Interviewer: An aspartate sits on a helix of our target, a thioredoxin domain-containing protein from Cystobacterineae, where a serine and an arginine of the starting nanobody both reach it.

The target sequence is: MPLRRDIPLFQLATEDGHERGTRKAWQRREMVVALLHANCEDCQRLHAELEALAPGWHEEEVEAFTVMMPGQPGEPVLPGALKDEQGTVTWKLSECFGRVPGTAVVAVASRFGELYGVVEVHGQPTARVLAEALEWLDLAQRQCGECSAPLWD

The binder starts as: QVQLQESGGGLVQPGGSLRLSCAASGRPLSDYSVSWFRQAPGKEREFVAVAGRRRRETFYADSVQGRFTVSRDDAKNTVYLQMNSLKPEDTAVYYCAIRVLDGPGLPTAYWGQGTQVTVSS

Here is the predicted structure of the unmutated complex.
Amino acid sequence: MPLRRDIPLFQLATEDGHERGTRKAWQRREMVVALLHANCEDCQRLHAELEALAPGWHEEEVEAFTVMMPGQPGEPVLPGALKDEQGTVTWKLSECFGRVPGTAVVAVASRFGELYGVVEVHGQPTARVLAEALEWLDLAQRQCGECSAPLWD
Amino acid sequence: QVQLQESGGGLVQPGGSLRLSCAASGRPLSDYSVSWFRQAPGKEREFVAVAGRRRRETFYADSVQGRFTVSRDDAKNTVYLQMNSLKPEDTAVYYCAIRVLDGPGLPTAYWGQGTQVTVSS
């Protein structure tokens, strides 16, 4: 079987300038990466659910990132989401996920950045998207995705 | 290598309650998110609820939110679906499912045989 792809590293800021990125989670926490539209009801609902899960996930060695894809001026903001104003992170993540840039997804990666699964946001209920993401997260946390890479301090 | 068995279905009047069970053998359900689905005659199988592994990892389809509750009994290797305020549109065969990944590649979905729920006046 071919090896899983690695997600690209990124560092982005929220609307109020707070920076977050994958480096702080690397080797420490599984990652849930949502690539979402700000002006989309399904994406807004999904983001709200991920924000509600995030504190408990943090305690369970999971880090959630919402990357807000580039939009039009004046569009709403997903509260607490990371802005990708230049679209560079959107493009890199979409390529890694095997999707056309602009496709809204939730992806799950191991703490070593190994991509486990990609769930499309549109075409199914938010609860279904979350259920599938949870299944991938369960699998990522049980598999030894870090066997070939040491911990960094 | 996993078997899932649903039980607890039956005939009930509108407004009534039922509790479905999903019992597993071959793997501990404590390691998995367990999803409930249902299929009415002539319709596609639809998501009902998920019982995640962790606290607060429960989600419900809009049509059942507030009426259905999932729970776990890991000692009995069983997940439950408590169905209250049942409506005729809840009539379906109910299935539980898990996904298992035993190596690189795509996970395998394991389904139970299903249990019939009929809500009629």

How should we read what follows?

Designer: All structures and binding outcomes here are computed predictions, not observations. Numbering runs sequentially along each chain, without an antibody scheme.

Interviewer: In the binder's CDR1, S33 hydrogen-bonds to that aspartate, target D138. Does S33→V weaken or strengthen the association?

Designer: It is predicted to strengthen it, and the change is kept. Valine gives up the hydrogen bonds and rests against target L134, E135 and D138. In this background, added nonpolar contact with the helix probably outweighs the loss.

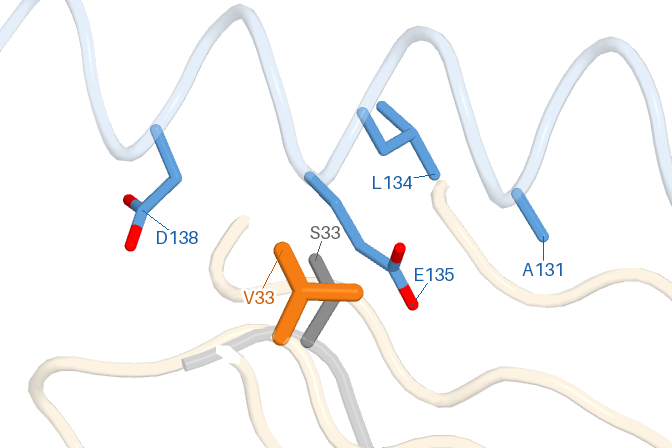
S33→V, with the old side chain gray, the new one orange, and target A131, L134, E135 and D138 blue. Throughout, dashed lines are the polar contacts of just the one model drawn; the description keeps to bonds found in a majority of the models.

Interviewer: Binder E57, in CDR2, hydrogen-bonds to target W57 and touches L134, while P104 in CDR3 has no steady partner. Do E57→V and P104→D make the binder stickier?

Designer: No, far less sticky in the prediction, with no reliable bound arrangement. Valine cannot make glutamate's hydrogen bond, which may matter, but either change could be responsible.

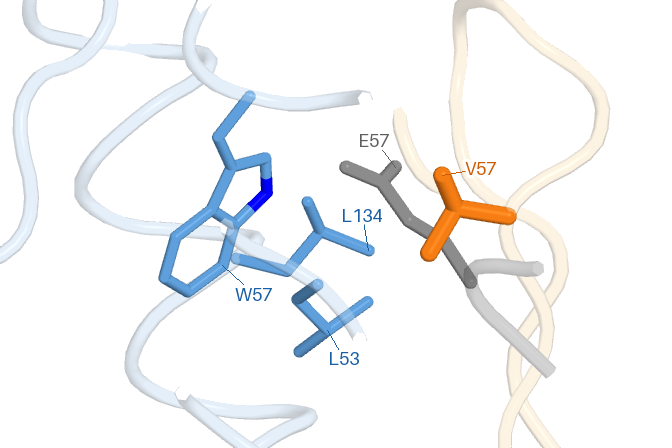
E57→V beside target L53, W57 and L134.

Interviewer: Another candidate pairs E57→F with R54→W. Binder R54, also in CDR2, lies against target E60 and hydrogen-bonds to Q141. How does this rank against the best design so far?

Designer: Far below it in predicted binding, and its placement is uncertain. Two bulky rings may be poor substitutes for flexible side chains with polar partners.

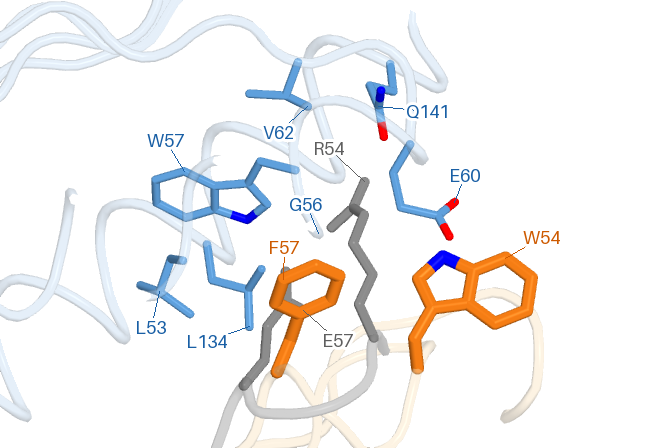
E57→F and R54→W near target W57, E60, L134 and Q141.

Interviewer: Binder S35 in CDR1 hydrogen-bonds to target E135, and V100 in CDR3 grazes target L139. Do S35→D and V100→L loosen or tighten the association?

Designer: They are expected to loosen it. The leucine still only grazes L139, and binder L106 gains contact with target M1. The likelier problem is the aspartate, which replaces a hydrogen bond with a negative charge beside E135.

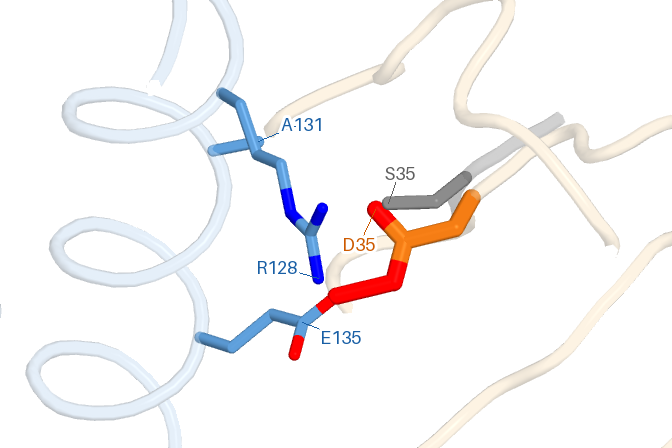
S35→D near target R128, A131 and E135.

Interviewer: Binder L101 in CDR3 lightly brushes target R4, Y116, L139 and Q143. Does L101→F make it stickier?

Designer: No, less sticky, as modelled. The ring settles against target L139, but binder P107 loses its contact with target W136. Accommodating the larger side chain may disturb the rest of the loop.

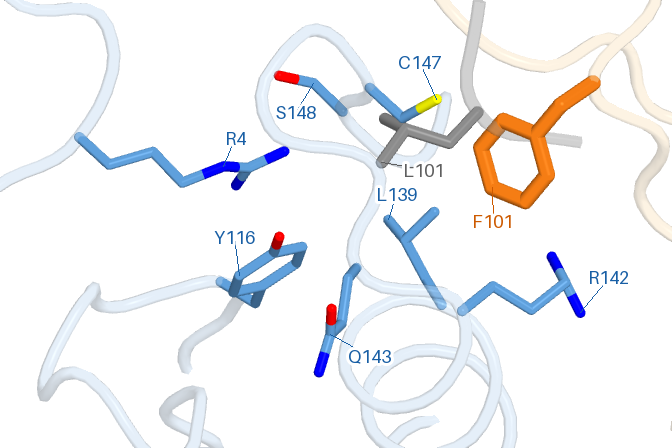
L101→F among target R4, Y116, L139 and Q143.

Interviewer: Where does S35→A rank, changing only the serine that bonds to target E135?

Designer: Far below the best design so far in computed binding, with no dependable pose. Alanine is serine without the hydroxyl, so this suggests that the hydrogen bond to E135 matters and small size alone is insufficient.

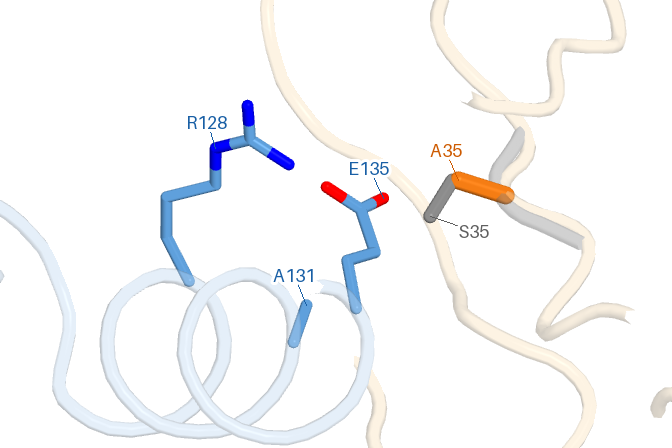
S35→A laid onto the earlier design's pose, with target R128, A131 and E135.

Interviewer: Binder R53 in CDR2 forms a salt bridge with target D138, and P107 in CDR3 rests on target W136 and L139. Do R53→S and P107→A weaken or strengthen binding?

Designer: They weaken it greatly in the prediction, leaving no trustworthy contacts to read. Shrinking both residues plausibly costs a charge pair and a nonpolar contact, though their shares are unknown.

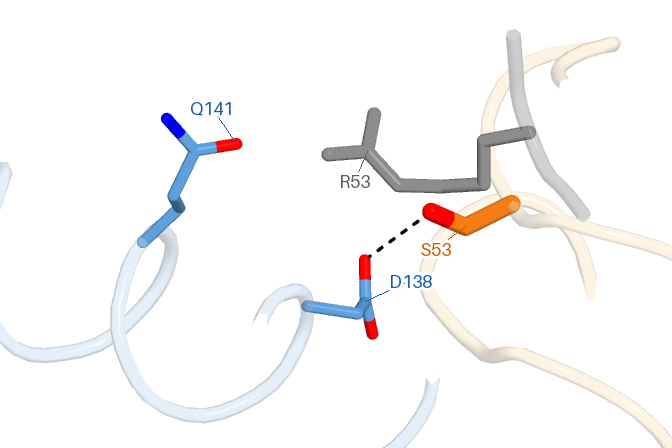
R53→S beside target D138 and Q141.

Interviewer: Binder V33 lies against target L134, E135 and D138, and binder E57 meets target W57 and L134. Is a candidate with V33→S and E57→A stickier?

Designer: No, it is predicted to be much less sticky, and no clear pose emerges. Serine at 33 allows a bound pose in the starting design, so I suspect the lost glutamate, though this candidate cannot separate the two.

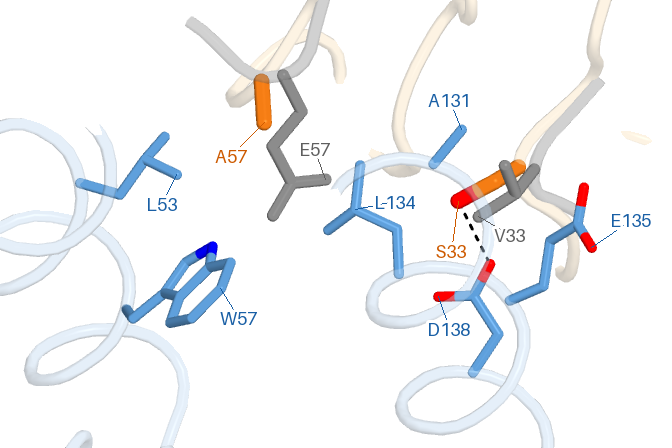
V33→S and E57→A with target W57, L134, E135 and D138.

Interviewer: Binder F59 in CDR2 nestles among target E49, L53, A127, L130 and L134. R99 in CDR3 pairs with target E135, close to the like charge of target R128. How does F59→W with R99→E rank?

Designer: Far below the best design so far, by prediction, and without a settled pose. Tryptophan may overfill the mostly nonpolar patch, while glutamate could repel E135.

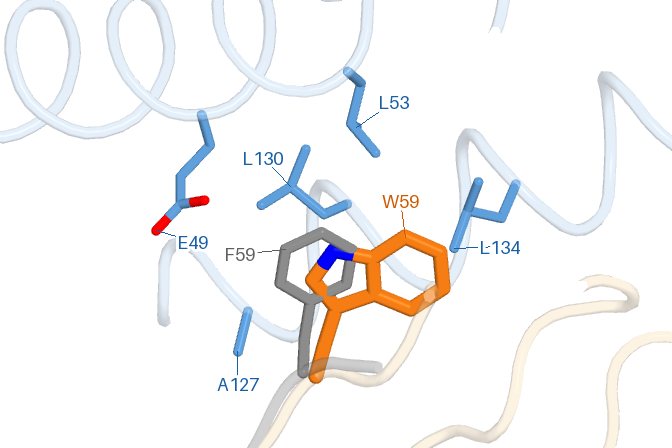
F59→W laid onto the earlier design's pose, among target E49, L53, A127, L130 and L134.

Interviewer: Binder V50 in CDR2 touches target A131, and binder S35 has its bond to E135. Do S35→E and V50→P weaken or strengthen the association?

Designer: The computed association is much weaker, and the binder cannot be placed with confidence. Glutamate would put acid beside acid, and proline could distort the strand leading into CDR2.

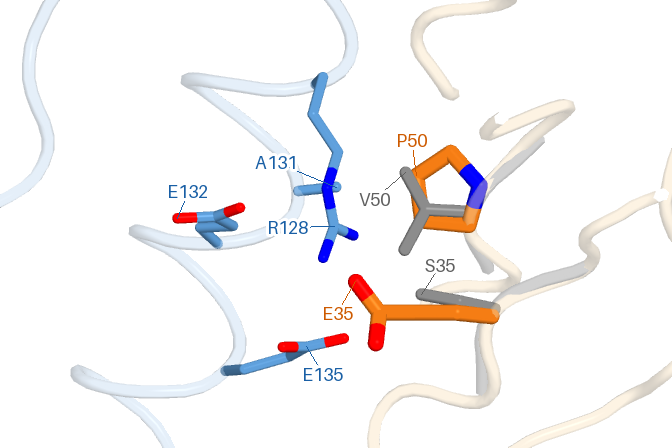
S35→E and V50→P laid onto the earlier design's pose, near target R128, A131, E132 and E135.

Interviewer: Binder R56 in CDR2 just skims target A52 and L53, and A109 in CDR3 has no lasting contact. Do R56→G and A109→T make the binder stickier?

Designer: Yes, stickier in the prediction, and both join V33 in the best design so far. Glycine skims L53, threonine has no steady partner, and binder R99 gains contact with target L139. These contacts explain little. Glycine may let its loop relax, but neither change can take the credit alone.

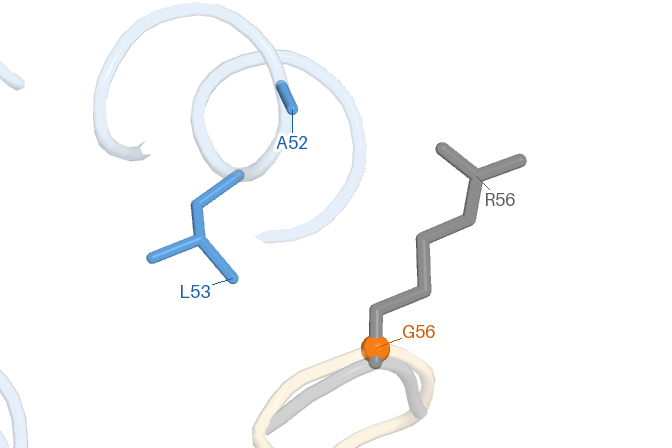
R56→G beside target A52 and L53.

Interviewer: Binder R53 still pairs with target D138, and binder P104 now brushes target M1 and P2. Where does R53→T with P104→S rank?

Designer: Far below the best design so far in modelled binding. Threonine hardly reaches D138, and serine has no steady contact. Binder R54 also loses its hold on target E60, D138 and Q141, although binder R55 picks up E60. R53 may help position its neighbour as well as supply charge, but the lost proline could contribute too.

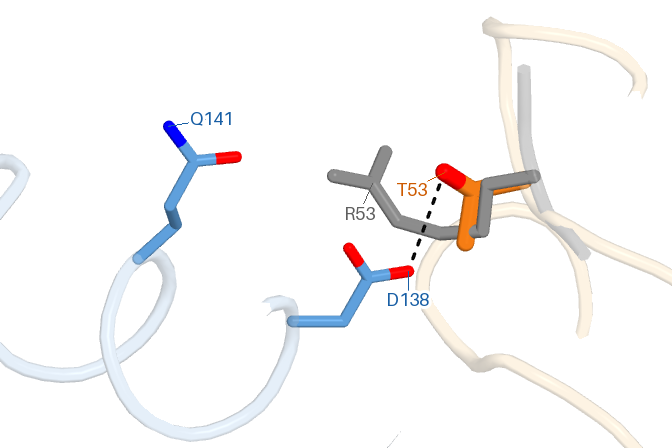
R53→T beside target D138 and Q141.

Interviewer: Binder R99 forms a salt bridge with target E135, touches L139 and sits near R128, while binder L101 rests on target L139 and Q143. Do R99→T and L101→I weaken or strengthen the association?

Designer: They are predicted to weaken it greatly. Isoleucine keeps both of leucine's partners. Threonine hydrogen-bonds to E135, but the salt bridge and its position's contact with L139 are gone. That suggests position 99 needs length and positive charge, although isoleucine's different branching may also carry a cost.

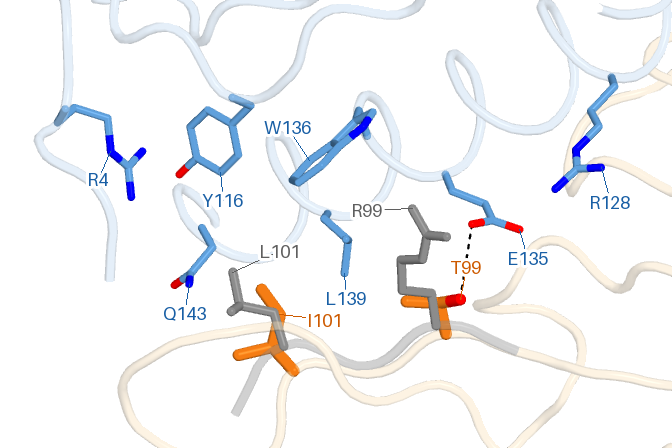
R99→T and L101→I near target R128, E135, L139 and Q143.

Interviewer: Binder E57 still bonds to target W57 and leans on L134, and L106 in CDR3 has no consistent partner. Do E57→L and L106→N make the binder stickier?

Designer: No, far less sticky as computed, with no convincing pose. Valine, phenylalanine, alanine and now leucine at binder position 57 all appear in much poorer candidates. Each comes with a second change, but the pattern suggests that a nonpolar side chain cannot make up for the hydrogen bond to the target's tryptophan.

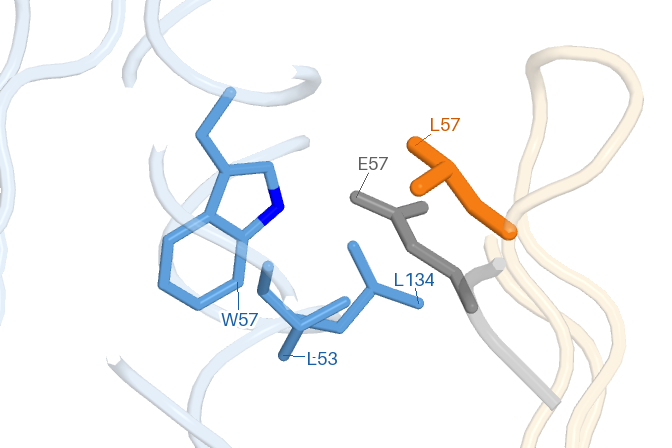
E57→L beside target L53, W57 and L134.

Interviewer: Binder R54 touches target E60, forms a salt bridge with D138 and hydrogen-bonds to Q141. How does R54→Y alone rank against the best design so far?

Designer: Far below it in predicted binding. Tyrosine keeps only the E60 contact. Binder R53 takes up a bond to Q141, while binder F59 loses target E49. This acidic region seems to favor arginine's charge and hydrogen bonding over an aromatic ring, which also fits the tryptophan candidate.

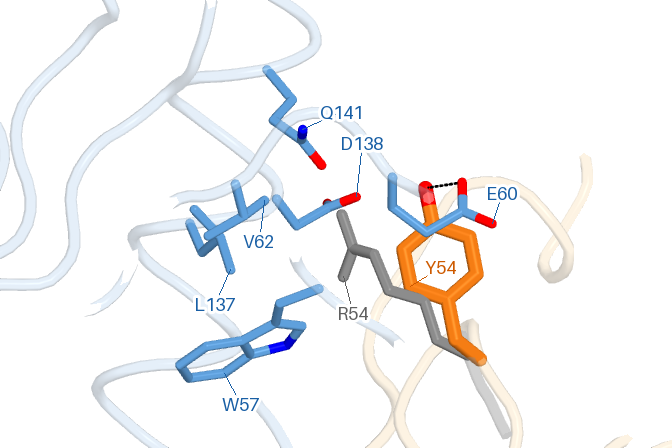
R54→Y near target E60, L137, D138 and Q141.

Interviewer: Binder V33 rests on target L134, E135 and D138, and binder R99 engages target E135 and L139, close to R128. Do V33→S and R99→K weaken or strengthen the association?

Designer: They are expected to strengthen it, and both are carried forward with G56 and T109. Serine restores the hydrogen bonds to D138. Lysine keeps the E135 salt bridge and the L139 contact without the close approach to R128. Binder V50 also gains target L134, binder R53 bonds to target Q141, and binder R54 reaches target L137. Less repulsion is a plausible reason, since valine is preferred at 33 earlier, but the two changes may work together.

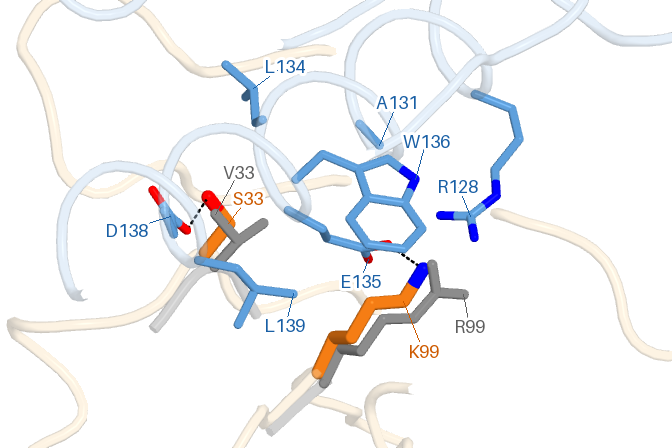
V33→S and R99→K with target R128, L134, E135, D138 and L139.

Interviewer: Binder F59 sits among target E49, L53, A127, L130 and L134, and binder K99 meets target E135 and L139. Do F59→H and K99→L make it stickier?

Designer: No, much less sticky in the prediction. Neither new residue holds a steady contact. Binder D62 loses its salt bridge with target R45, and binder P104 leaves target M1. Histidine may be too polar for the leucine-lined patch, and leucine offers E135 no charge to pair with.

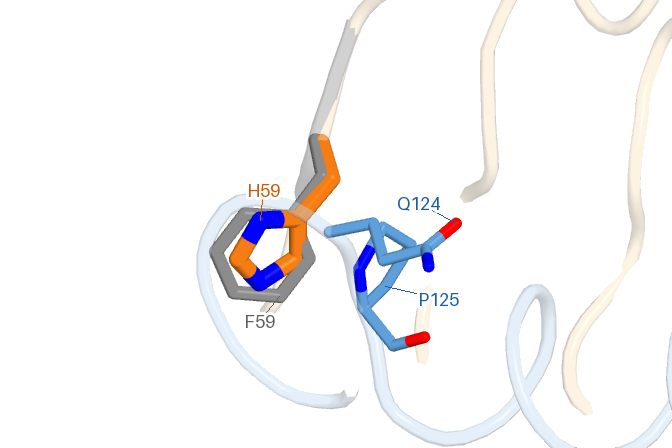
F59→H, with the old binder laid onto the new pose, near target Q124 and P125.

Interviewer: Binder Y32 in CDR1 lies against target R142. Where does Y32→F rank?

Designer: About level with the best design so far in modelled binding, so tyrosine stays. Phenylalanine only grazes target D138 and no longer rests on R142. Neither that contact nor the hydroxyl seems to contribute much.

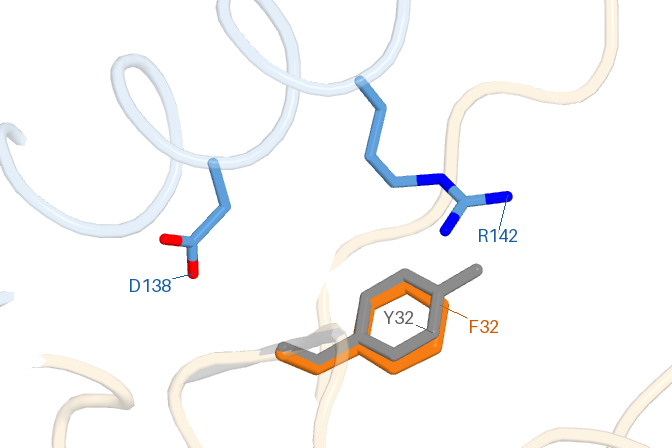
Y32→F beside target D138 and R142.

Interviewer: Which design comes out best overall?

Designer: The one carrying R56→G, R99→K and A109→T, with position 33 back at its original serine. It is predicted to bind far better than the start, and its interface is modelled with confidence.

Its sequence is: QVQLQESGGGLVQPGGSLRLSCAASGRPLSDYSVSWFRQAPGKEREFVAVAGRRRGETFYADSVQGRFTVSRDDAKNTVYLQMNSLKPEDTAVYYCAIKVLDGPGLPTTYWGQGTQVTVSS

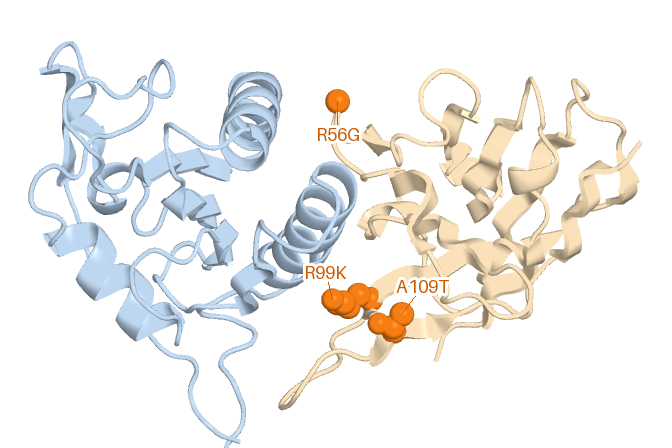
The whole final complex, with the target pale blue, the binder pale orange, and the side chains that differ from the start as orange spheres.

Interviewer: So what does this target want from a binder?

Designer: The predictions favor hydrogen-bond donors and positive charges facing the two acids on its helix. Target D138 takes binder S33, R53 and R54, with both arginines also bonding to target Q141, though valine can serve at 33 too. Target E135 takes the hydroxyl of binder S35 and a long basic side chain at 99, where lysine appears to avoid target R128 better than arginine.

Around these, they favor nonpolar side chains of fitting size: binder F59 against target L53, L130 and L134, framework F37 and F47 against target R128, binder L101 on target L139, and binder P107 on target W136 and L139. Binder position 57 seems to need a hydrogen-bond acceptor such as glutamate for target W57.

They argue against acids facing E135, removing the hydroxyl at 35, and rings at 54 or 101. Less certainly, because those changes come in pairs, they also argue against short side chains at 53, nonpolar ones at 57, neutral ones at 99, and a larger or more polar ring at 59.